# Varying a minibinder against a U2A'/phosphoprotein 32 family protein

The surface this minibinder covers is a short exposed strand, flanked by loops bearing acidic and aromatic side chains, with a helix nearby. It belongs to a U2A'/phosphoprotein 32 family A C-terminal domain-containing protein from Euteleostomi.

Target sequence: HTALVRELSQQGAQDLPEPSYKIPVIENLGATLDQFDAIDFSDNEIRKLDGFPLLRRLKTLLMNNNRICRIGENLEQALPSLTELILTNNNIAELGELDPLSSIKSLTYLSVLRNPVTNKKHYRLYLIHKVPQVRVLDFQKVKLKLQSRGWPANRQKENWAFPRGRGGN

Starting binder, 78 residues: MSRAEAARLAERIRASGRSSMLVAVTPFRDRDGEPALATEYASYDPDRNRLFYIIRKSKVATGRPFRLRLKIFDLSKQ

Folding the sequences together gives this model.
Amino acid sequence: HTALVRELSQQGAQDLPEPSYKIPVIENLGATLDQFDAIDFSDNEIRKLDGFPLLRRLKTLLMNNNRICRIGENLEQALPSLTELILTNNNIAELGELDPLSSIKSLTYLSVLRNPVTNKKHYRLYLIHKVPQVRVLDFQKVKLKLQSRGWPANRQKENWAFPRGRGGN
Amino acid sequence: MSRAEAARLAERIRASGRSSMLVAVTPFRDRDGEPALATEYASYDPDRNRLFYIIRKSKVATGRPFRLRLKIFDLSKQ
């Protein structure tokens, strides 16, 4: 089950104005999308960040104002060069849902602003630890000292254990 | 673009007997100051009653595309 990319494949290339702007979706969806350094899927109703064809060239993916609540486990296989991922204003609610981002080693810029997950205790430290390759989180530079501390090792007097997500008990 | 505007555009596409329409070609300067074009077009899927609005940005000098924006309007939803 694939999100927006499957919808593009189903649209087909025959439906674009002649001559210049056909999207050859049936024949070459991956090749068509792999022409772009940046793709902006903002303001759609995408529920899962998954299902991309191999996009070697893609560096920037804008997903603002969707309904994303799940992130695919093997996204790095489809987006090996992804550097910037902007998920502002989506539906990610639990810290654990962000774990698949750790595999995207090229990821440098990340925003999860205006997702429910930002209200979780220790949200920022969780992400800094889980996705240490990110240098700018939520449009604020990540301080190196926060990465070197390790996620709540040598616990201070905080009441927080290792995060388990929002799921109550 | 509003959902109402998308619905009107979808009707124009359907009435034309085609499945897509060129909406605009707008020149601009990219962030490096180089000439670029923003080509706006739409495709309508009558089976699912969805309009795909596409903005493709390309460099004037080379014709190289560099950015794509896609917005989907589900015209069956309120």

The binder's fourth strand, residues 66 to 72, makes backbone hydrogen bonds along the target between Asp37 and Asn44. All structures and binding changes here come from computation, and none from experiment. Each round alters the best design so far, called the template. Substituted residues are always the binder's, and the residues they touch are the target's.

1. What happens with Arg69 to Met? The arginine, on the fourth strand, forms salt bridges with target Asp40 and Asp43. Result: predicted binding is greatly reduced, and the template stays. The variant cannot be placed reliably on the target, probably because neutral methionine offers the acidic pair no opposite charge.

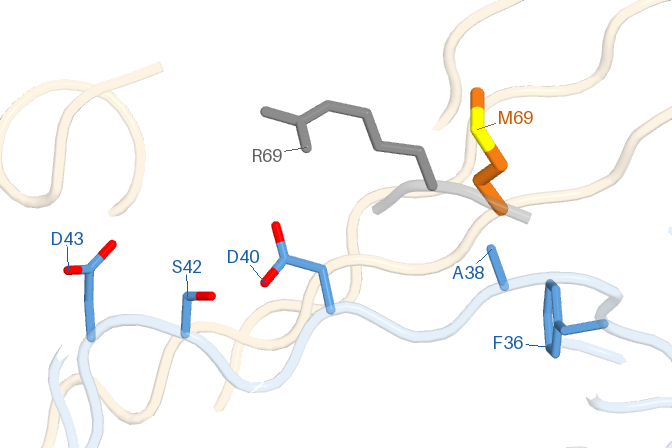
Arg69 to Met, with the old side chain gray, the new one orange, and target residues including Asp40 and Asp43 blue. Only one of the repeated predictions is pictured each time, with dashes for its possible hydrogen bonds; a bond that most other predictions lack is treated as absent in the text.

2. How does Arg56 to Ile fare? This third-strand arginine lies against target Phe36. Result: the modelled interaction gets much stronger, making this the template. Isoleucine keeps the Phe36 contact, and in the shifted pose binder Leu68 reaches Ile39 while binder Lys77 loses its salt bridge to Glu45. A nonpolar, strand-favoring residue probably suits this aromatic neighbor better than a charged one.

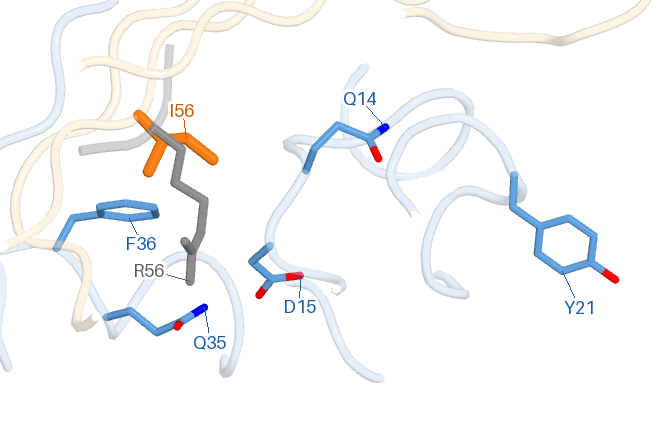
Arg56 to Ile, with target Tyr21, Gln35 and Phe36.

3. What about Ser19 to Asp, Arg31 to Pro and Ser43 to Phe? The first two sit in loops and the last on the second strand, all without a lasting target contact. Result: the variant is predicted to bind far worse and is set aside. The pose shifts and Phe43 meets target Val5, while the loop residues stay free. The added bulk or a stiffer loop could be responsible.

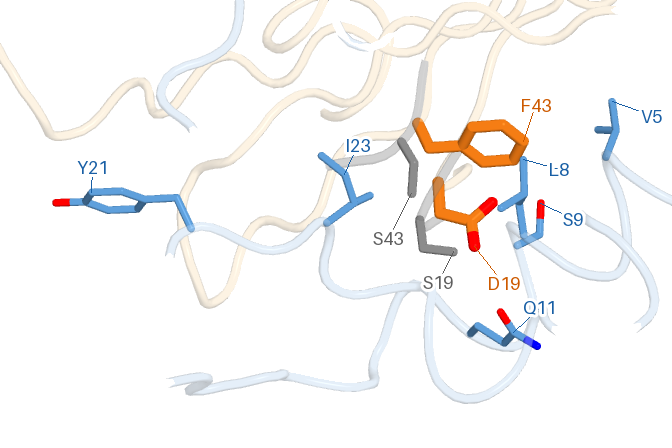
Ser43 to Phe and Ser19 to Asp, with target Val5, Leu8 and Tyr21.

4. What do Phe52 to Lys, Leu68 to Asn and Leu70 to Ile do? Third-strand Phe52 has no consistent partner in this template, Leu68 rests on target Phe36 and Ile39, and Leu70 on Phe41. Result: predicted binding is sharply reduced, so the template stands. Lys52 grazes Leu29 and Gly30, Asn68 hydrogen-bonds to the Gln35 backbone, and Ile70 takes over Leu68's former contacts. The strand has slipped by two residues, perhaps to keep a nonpolar side chain on Ile39.

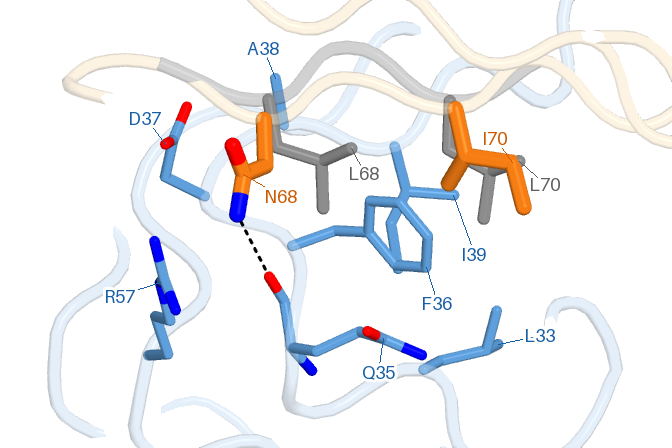
Leu68 to Asn and Leu70 to Ile, with target Gln35, Phe36 and Ile39.

5. What follows from Tyr41 to Asn, Arg48 to Leu and Arg69 to Asn? Second-strand Tyr41 brushes target Pro19, loop residue Arg48 has no regular contact, and Arg69 bridges Asp40 and Asp43. Result: the modelled interaction gets much weaker, and nothing is kept. Asn41 meets Lys22, Leu48 skims Gln10, and Asn69 hydrogen-bonds to Asp40. Losing the salt bridges is a likely cost, as in round 1, though the other substitutions may contribute.

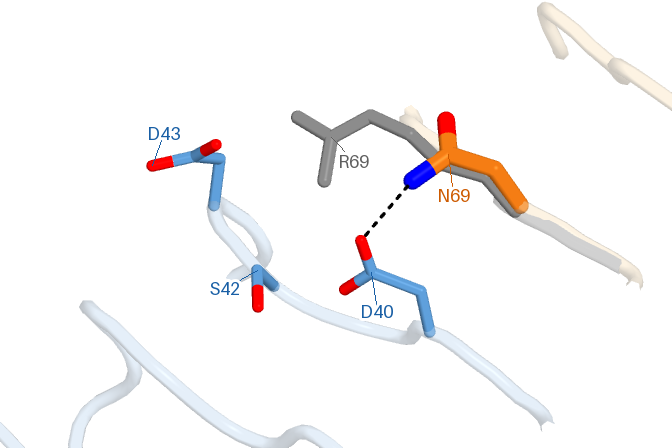
Arg69 to Asn, with target Asp40, Ser42 and Asp43.

6. How do Ser19 to Glu, Phe66 to Lys and Arg67 to Asn combine? Ser19 is free, Phe66 pairs its backbone with target Asp37 and Ala38, and Arg67 touches Ala38 and forms a salt bridge with Asp40. Result: predicted binding is heavily reduced, and the template remains. Glu19 sits near the similarly charged Glu27, Lys66 loses the pairing, Asn67 only grazes Phe36 and Ala38, and binder Leu68 leaves Ile39. This end of the strand appears to loosen.

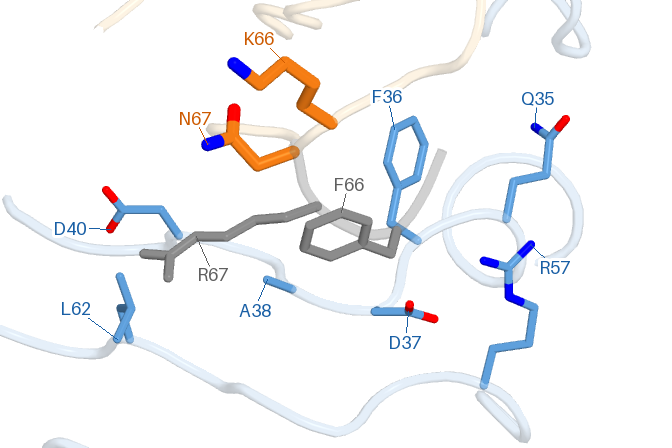
Arg67 to Asn and Phe66 to Lys, with target Asp37, Ala38 and Asp40.

7. What comes of Arg31 to Trp, Tyr41 to His and Phe66 to Glu? Arg31 has no stable partner, Tyr41 lightly touches target Pro19, and Phe66 bonds to the Asp37 and Ala38 backbone. Result: this design is predicted to bind far worse and is dropped. Trp31 stays free, His41 meets Pro24, and Glu66 merely brushes Phe36 and Ala38. Either charge at position 66 may disturb strand pairing, although neither is tested alone.

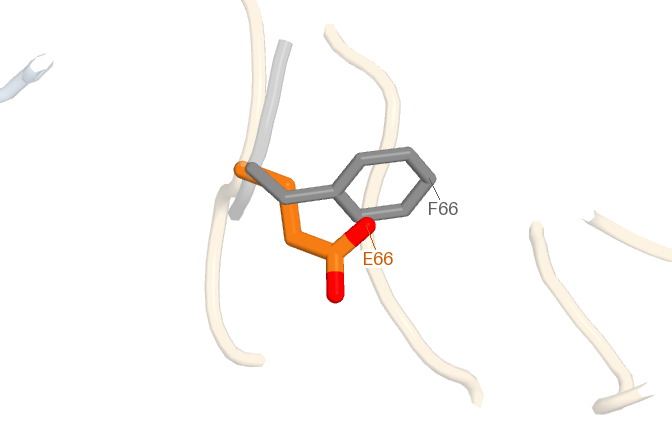
Phe66 to Glu, with no target residue close enough to draw.

8. Does Ser43 to Pro matter? This second-strand serine makes no persistent target contact. Result: predicted binding is essentially unchanged, so the template is retained. Pro43 skims target Tyr21, and binder Arg67 loses its salt bridge to Asp40. Proline often disrupts strands, and the contacts do not explain why it is tolerated here.

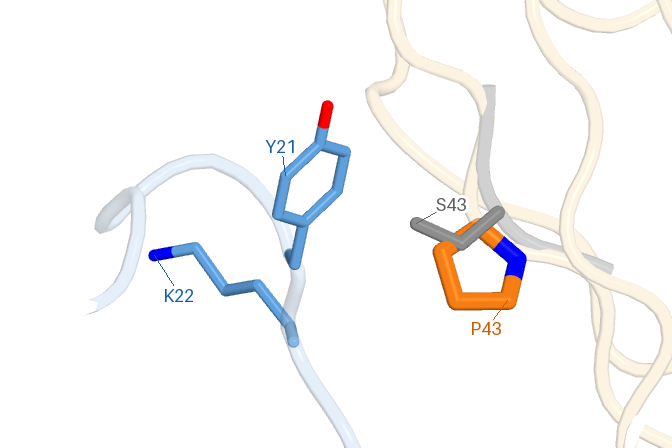
Ser43 to Pro, with target Tyr21 and Lys22.

9. What about Tyr41 to Phe, Leu68 to Tyr and Leu70 to Gly? Tyr41 just reaches target Pro19, while the leucines cover Phe36, Ile39 and Phe41. Result: the modelled interaction gets far weaker, and the set is discarded. No dependable pose emerges. Tyrosine may crowd one site while glycine empties the other, but their effects cannot be separated.

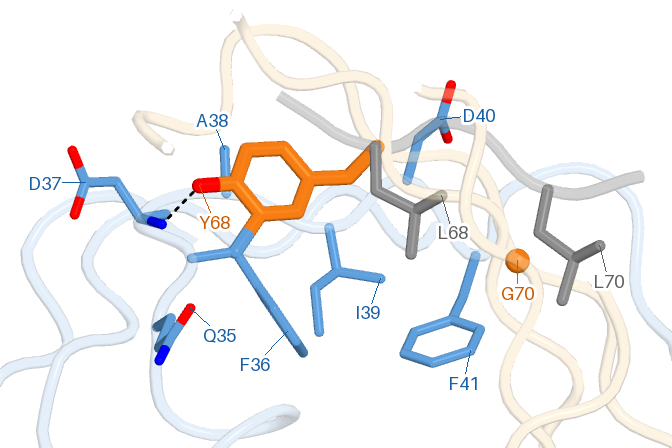
Leu68 to Tyr and Leu70 to Gly, with target Phe36, Ile39 and Phe41.

10. How does Arg69 to Lys compare? The arginine pairs with target Asp40 and Asp43. Result: predicted binding is reduced, and arginine stays. Lysine keeps both salt bridges in a shifted pose and costs less than methionine did. Charge therefore seems important, with arginine's broader hydrogen-bonding group perhaps fitting better.

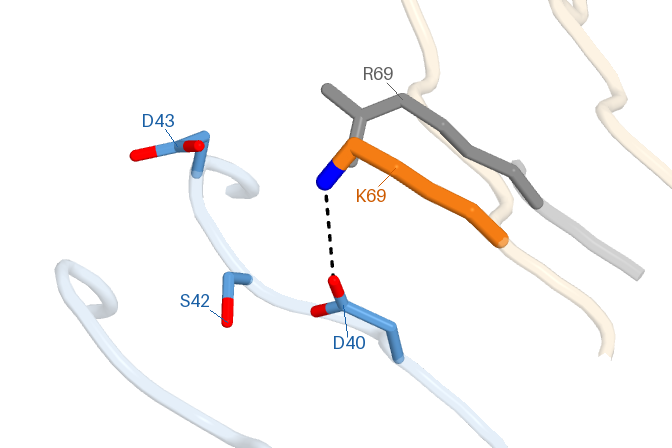
Arg69 to Lys, with target Asp40, Ser42 and Asp43.

11. What does Asp47 to Glu do? This loop aspartate has no sustained contact with the target. Result: the variant is predicted to bind better and becomes the template. The pose shifts, but Glu47 has no regular partner either, so its contacts leave the gain unexplained.

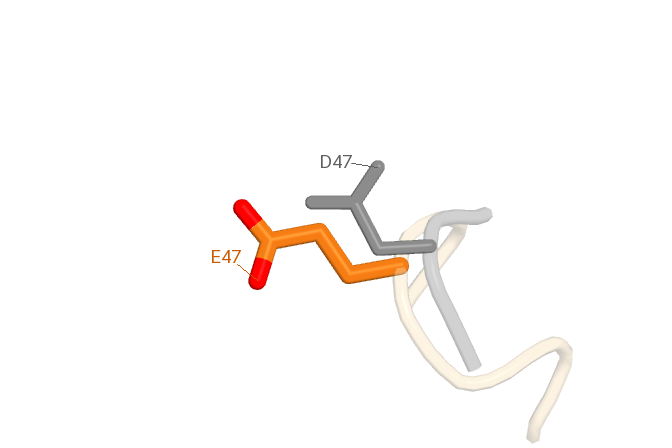
Asp47 to Glu, with no target residue near enough to show.

12. What is the effect of Leu70 to Thr? The leucine rests on target Phe41, and its backbone bonds to Asp40 and Asn44. Result: the modelled interaction gets much weaker, so leucine remains. Thr70 keeps those contacts and adds Leu8, but binder Tyr41 and Ser43 lose the contacts they make in the template with Tyr21 and Val25. Threonine is probably too small and polar for this patch.

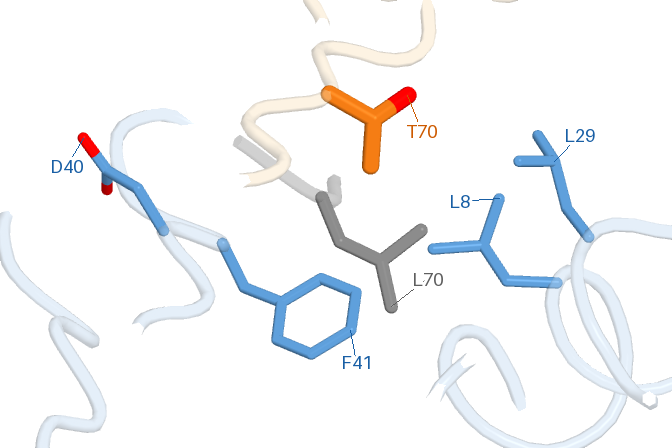
Leu70 to Thr, with target Leu8, Asp40 and Phe41.

13. And Leu68 to Arg? This leucine lies against target Phe36 and Ile39. Result: predicted binding is greatly reduced, and the template holds. In a different pose, Arg68 touches Gln35 and Phe36 near target Arg57, and its backbone pairs with Asp37 and Ala38 instead of Ala38 and Asp40. The nonpolar site probably cannot accommodate a charge, pushing the strand out of register.

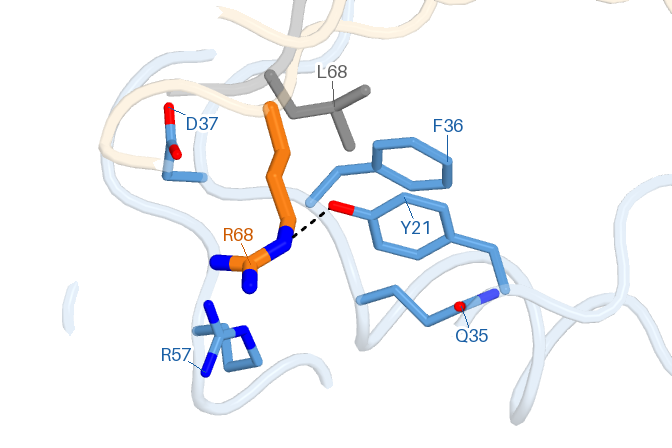
Leu68 to Arg, with target Gln35, Phe36 and Arg57.

14. How does Leu70 to Phe fare? The leucine's side-chain partner is target Phe41. Result: the design is predicted to bind worse and is not kept. The ring reaches Leu4 and Leu8 as well as Phe41, but binder Tyr41 loses its hydrogen bond to Tyr21, Ser43 leaves Val25, and Asp45 leaves Ile26. Being nonpolar may make it less costly than threonine, while its bulk seems to displace the binder.

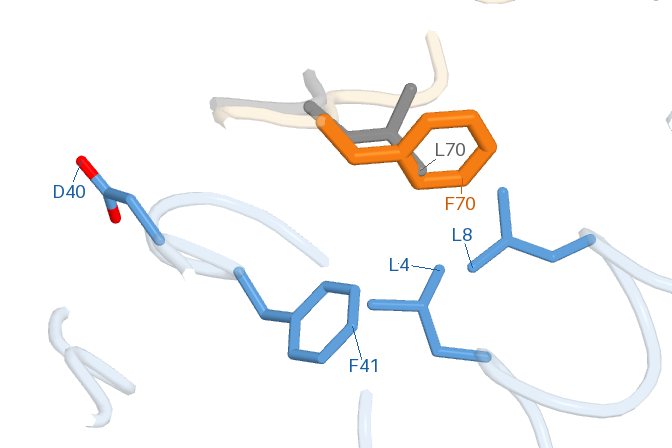
Leu70 to Phe, with target Leu4, Leu8 and Phe41.

15. What happens with Ser58 to Val, Arg67 to Phe and Lys71 to Arg? Third-strand Ser58 grazes target Tyr21, Arg67 contacts Ala38 and Asp40, and Lys71 hydrogen-bonds to the Asp43 backbone. Result: predicted binding is improved, and all three enter the template. Val58 brushes Pro24, Phe67 lies on Ala38 and Asp40 without the old salt bridge, and Arg71 keeps lysine's contacts. Binder Pro65 gains Gln35, while binder Tyr41 and Ser43 leave Tyr21 and Val25. Strand-favoring valine and phenylalanine may help, but no single substitution can be credited.

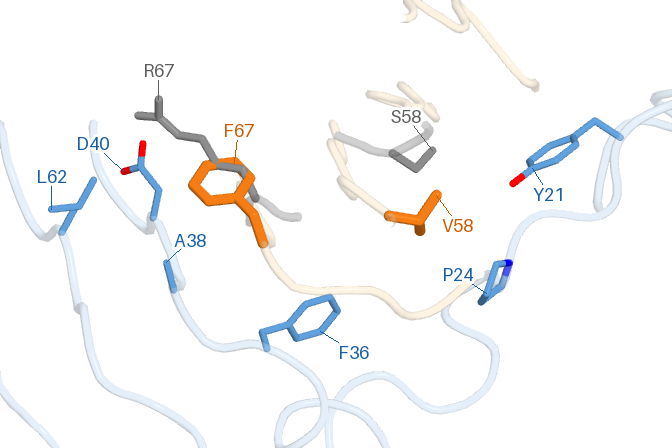
Arg67 to Phe and Ser58 to Val, with target Pro24, Ala38 and Asp40.

16. What do Phe52 to Ala, Val58 to Ser and Arg69 to Lys do together? Phe52 now rests on target Gln11, Val58 skims Pro24, and Arg69 bridges Asp40 and Asp43. Result: predicted binding is about the same, and the template stays. Ala52 still touches Gln11, Ser58 grazes Tyr21, and Lys69 keeps both salt bridges. The contacts do not show why lysine's cost in round 10 is absent here.

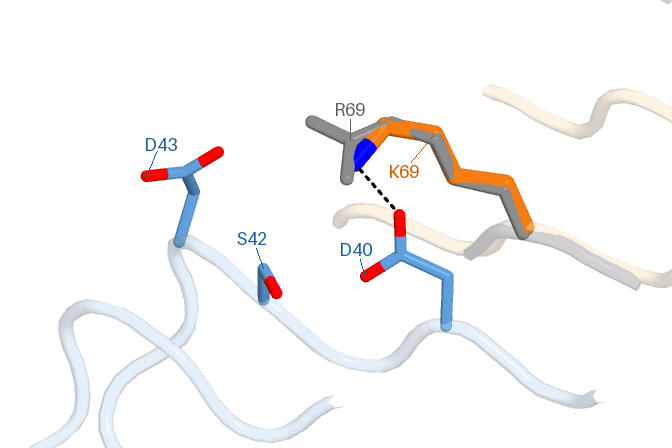
Arg69 to Lys, alongside target Asp40, Ser42 and Asp43.

The best design overall comes from round 15, carrying Asp47 to Glu, Arg56 to Ile, Ser58 to Val, Arg67 to Phe and Lys71 to Arg. It is predicted to bind far better than the start, with a confidently modelled interface.

Final binder: MSRAEAARLAERIRASGRSSMLVAVTPFRDRDGEPALATEYASYDPERNRLFYIIIKVKVATGRPFFLRLRIFDLSKQ

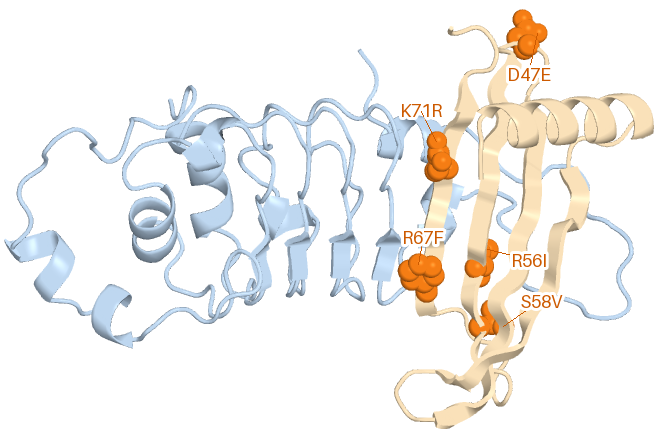
The final complex, with the target pale blue, the binder pale orange, and side chains that differ from the start as orange spheres.

The predictions favor a binder strand that pairs with the target backbone at Asp37, Ala38 and Asp40, with side chains matched to their neighbors. That means leucine at binder position 68 for target Phe36 and Ile39, leucine at 70 for Leu8 and Phe41, and a positive charge at 69, preferably arginine, for Asp40 and Asp43. They also favor nonpolar isoleucine over arginine at 56, which lies against target Ile26 in the final model. Binder Glu47 helps for unclear reasons, and Val58, Phe67 and Arg71 are supported only as a group. They argue against a neutral residue at 69, a charge at 68, a polar or bulkier residue at 70 and, less certainly, a charge at 66.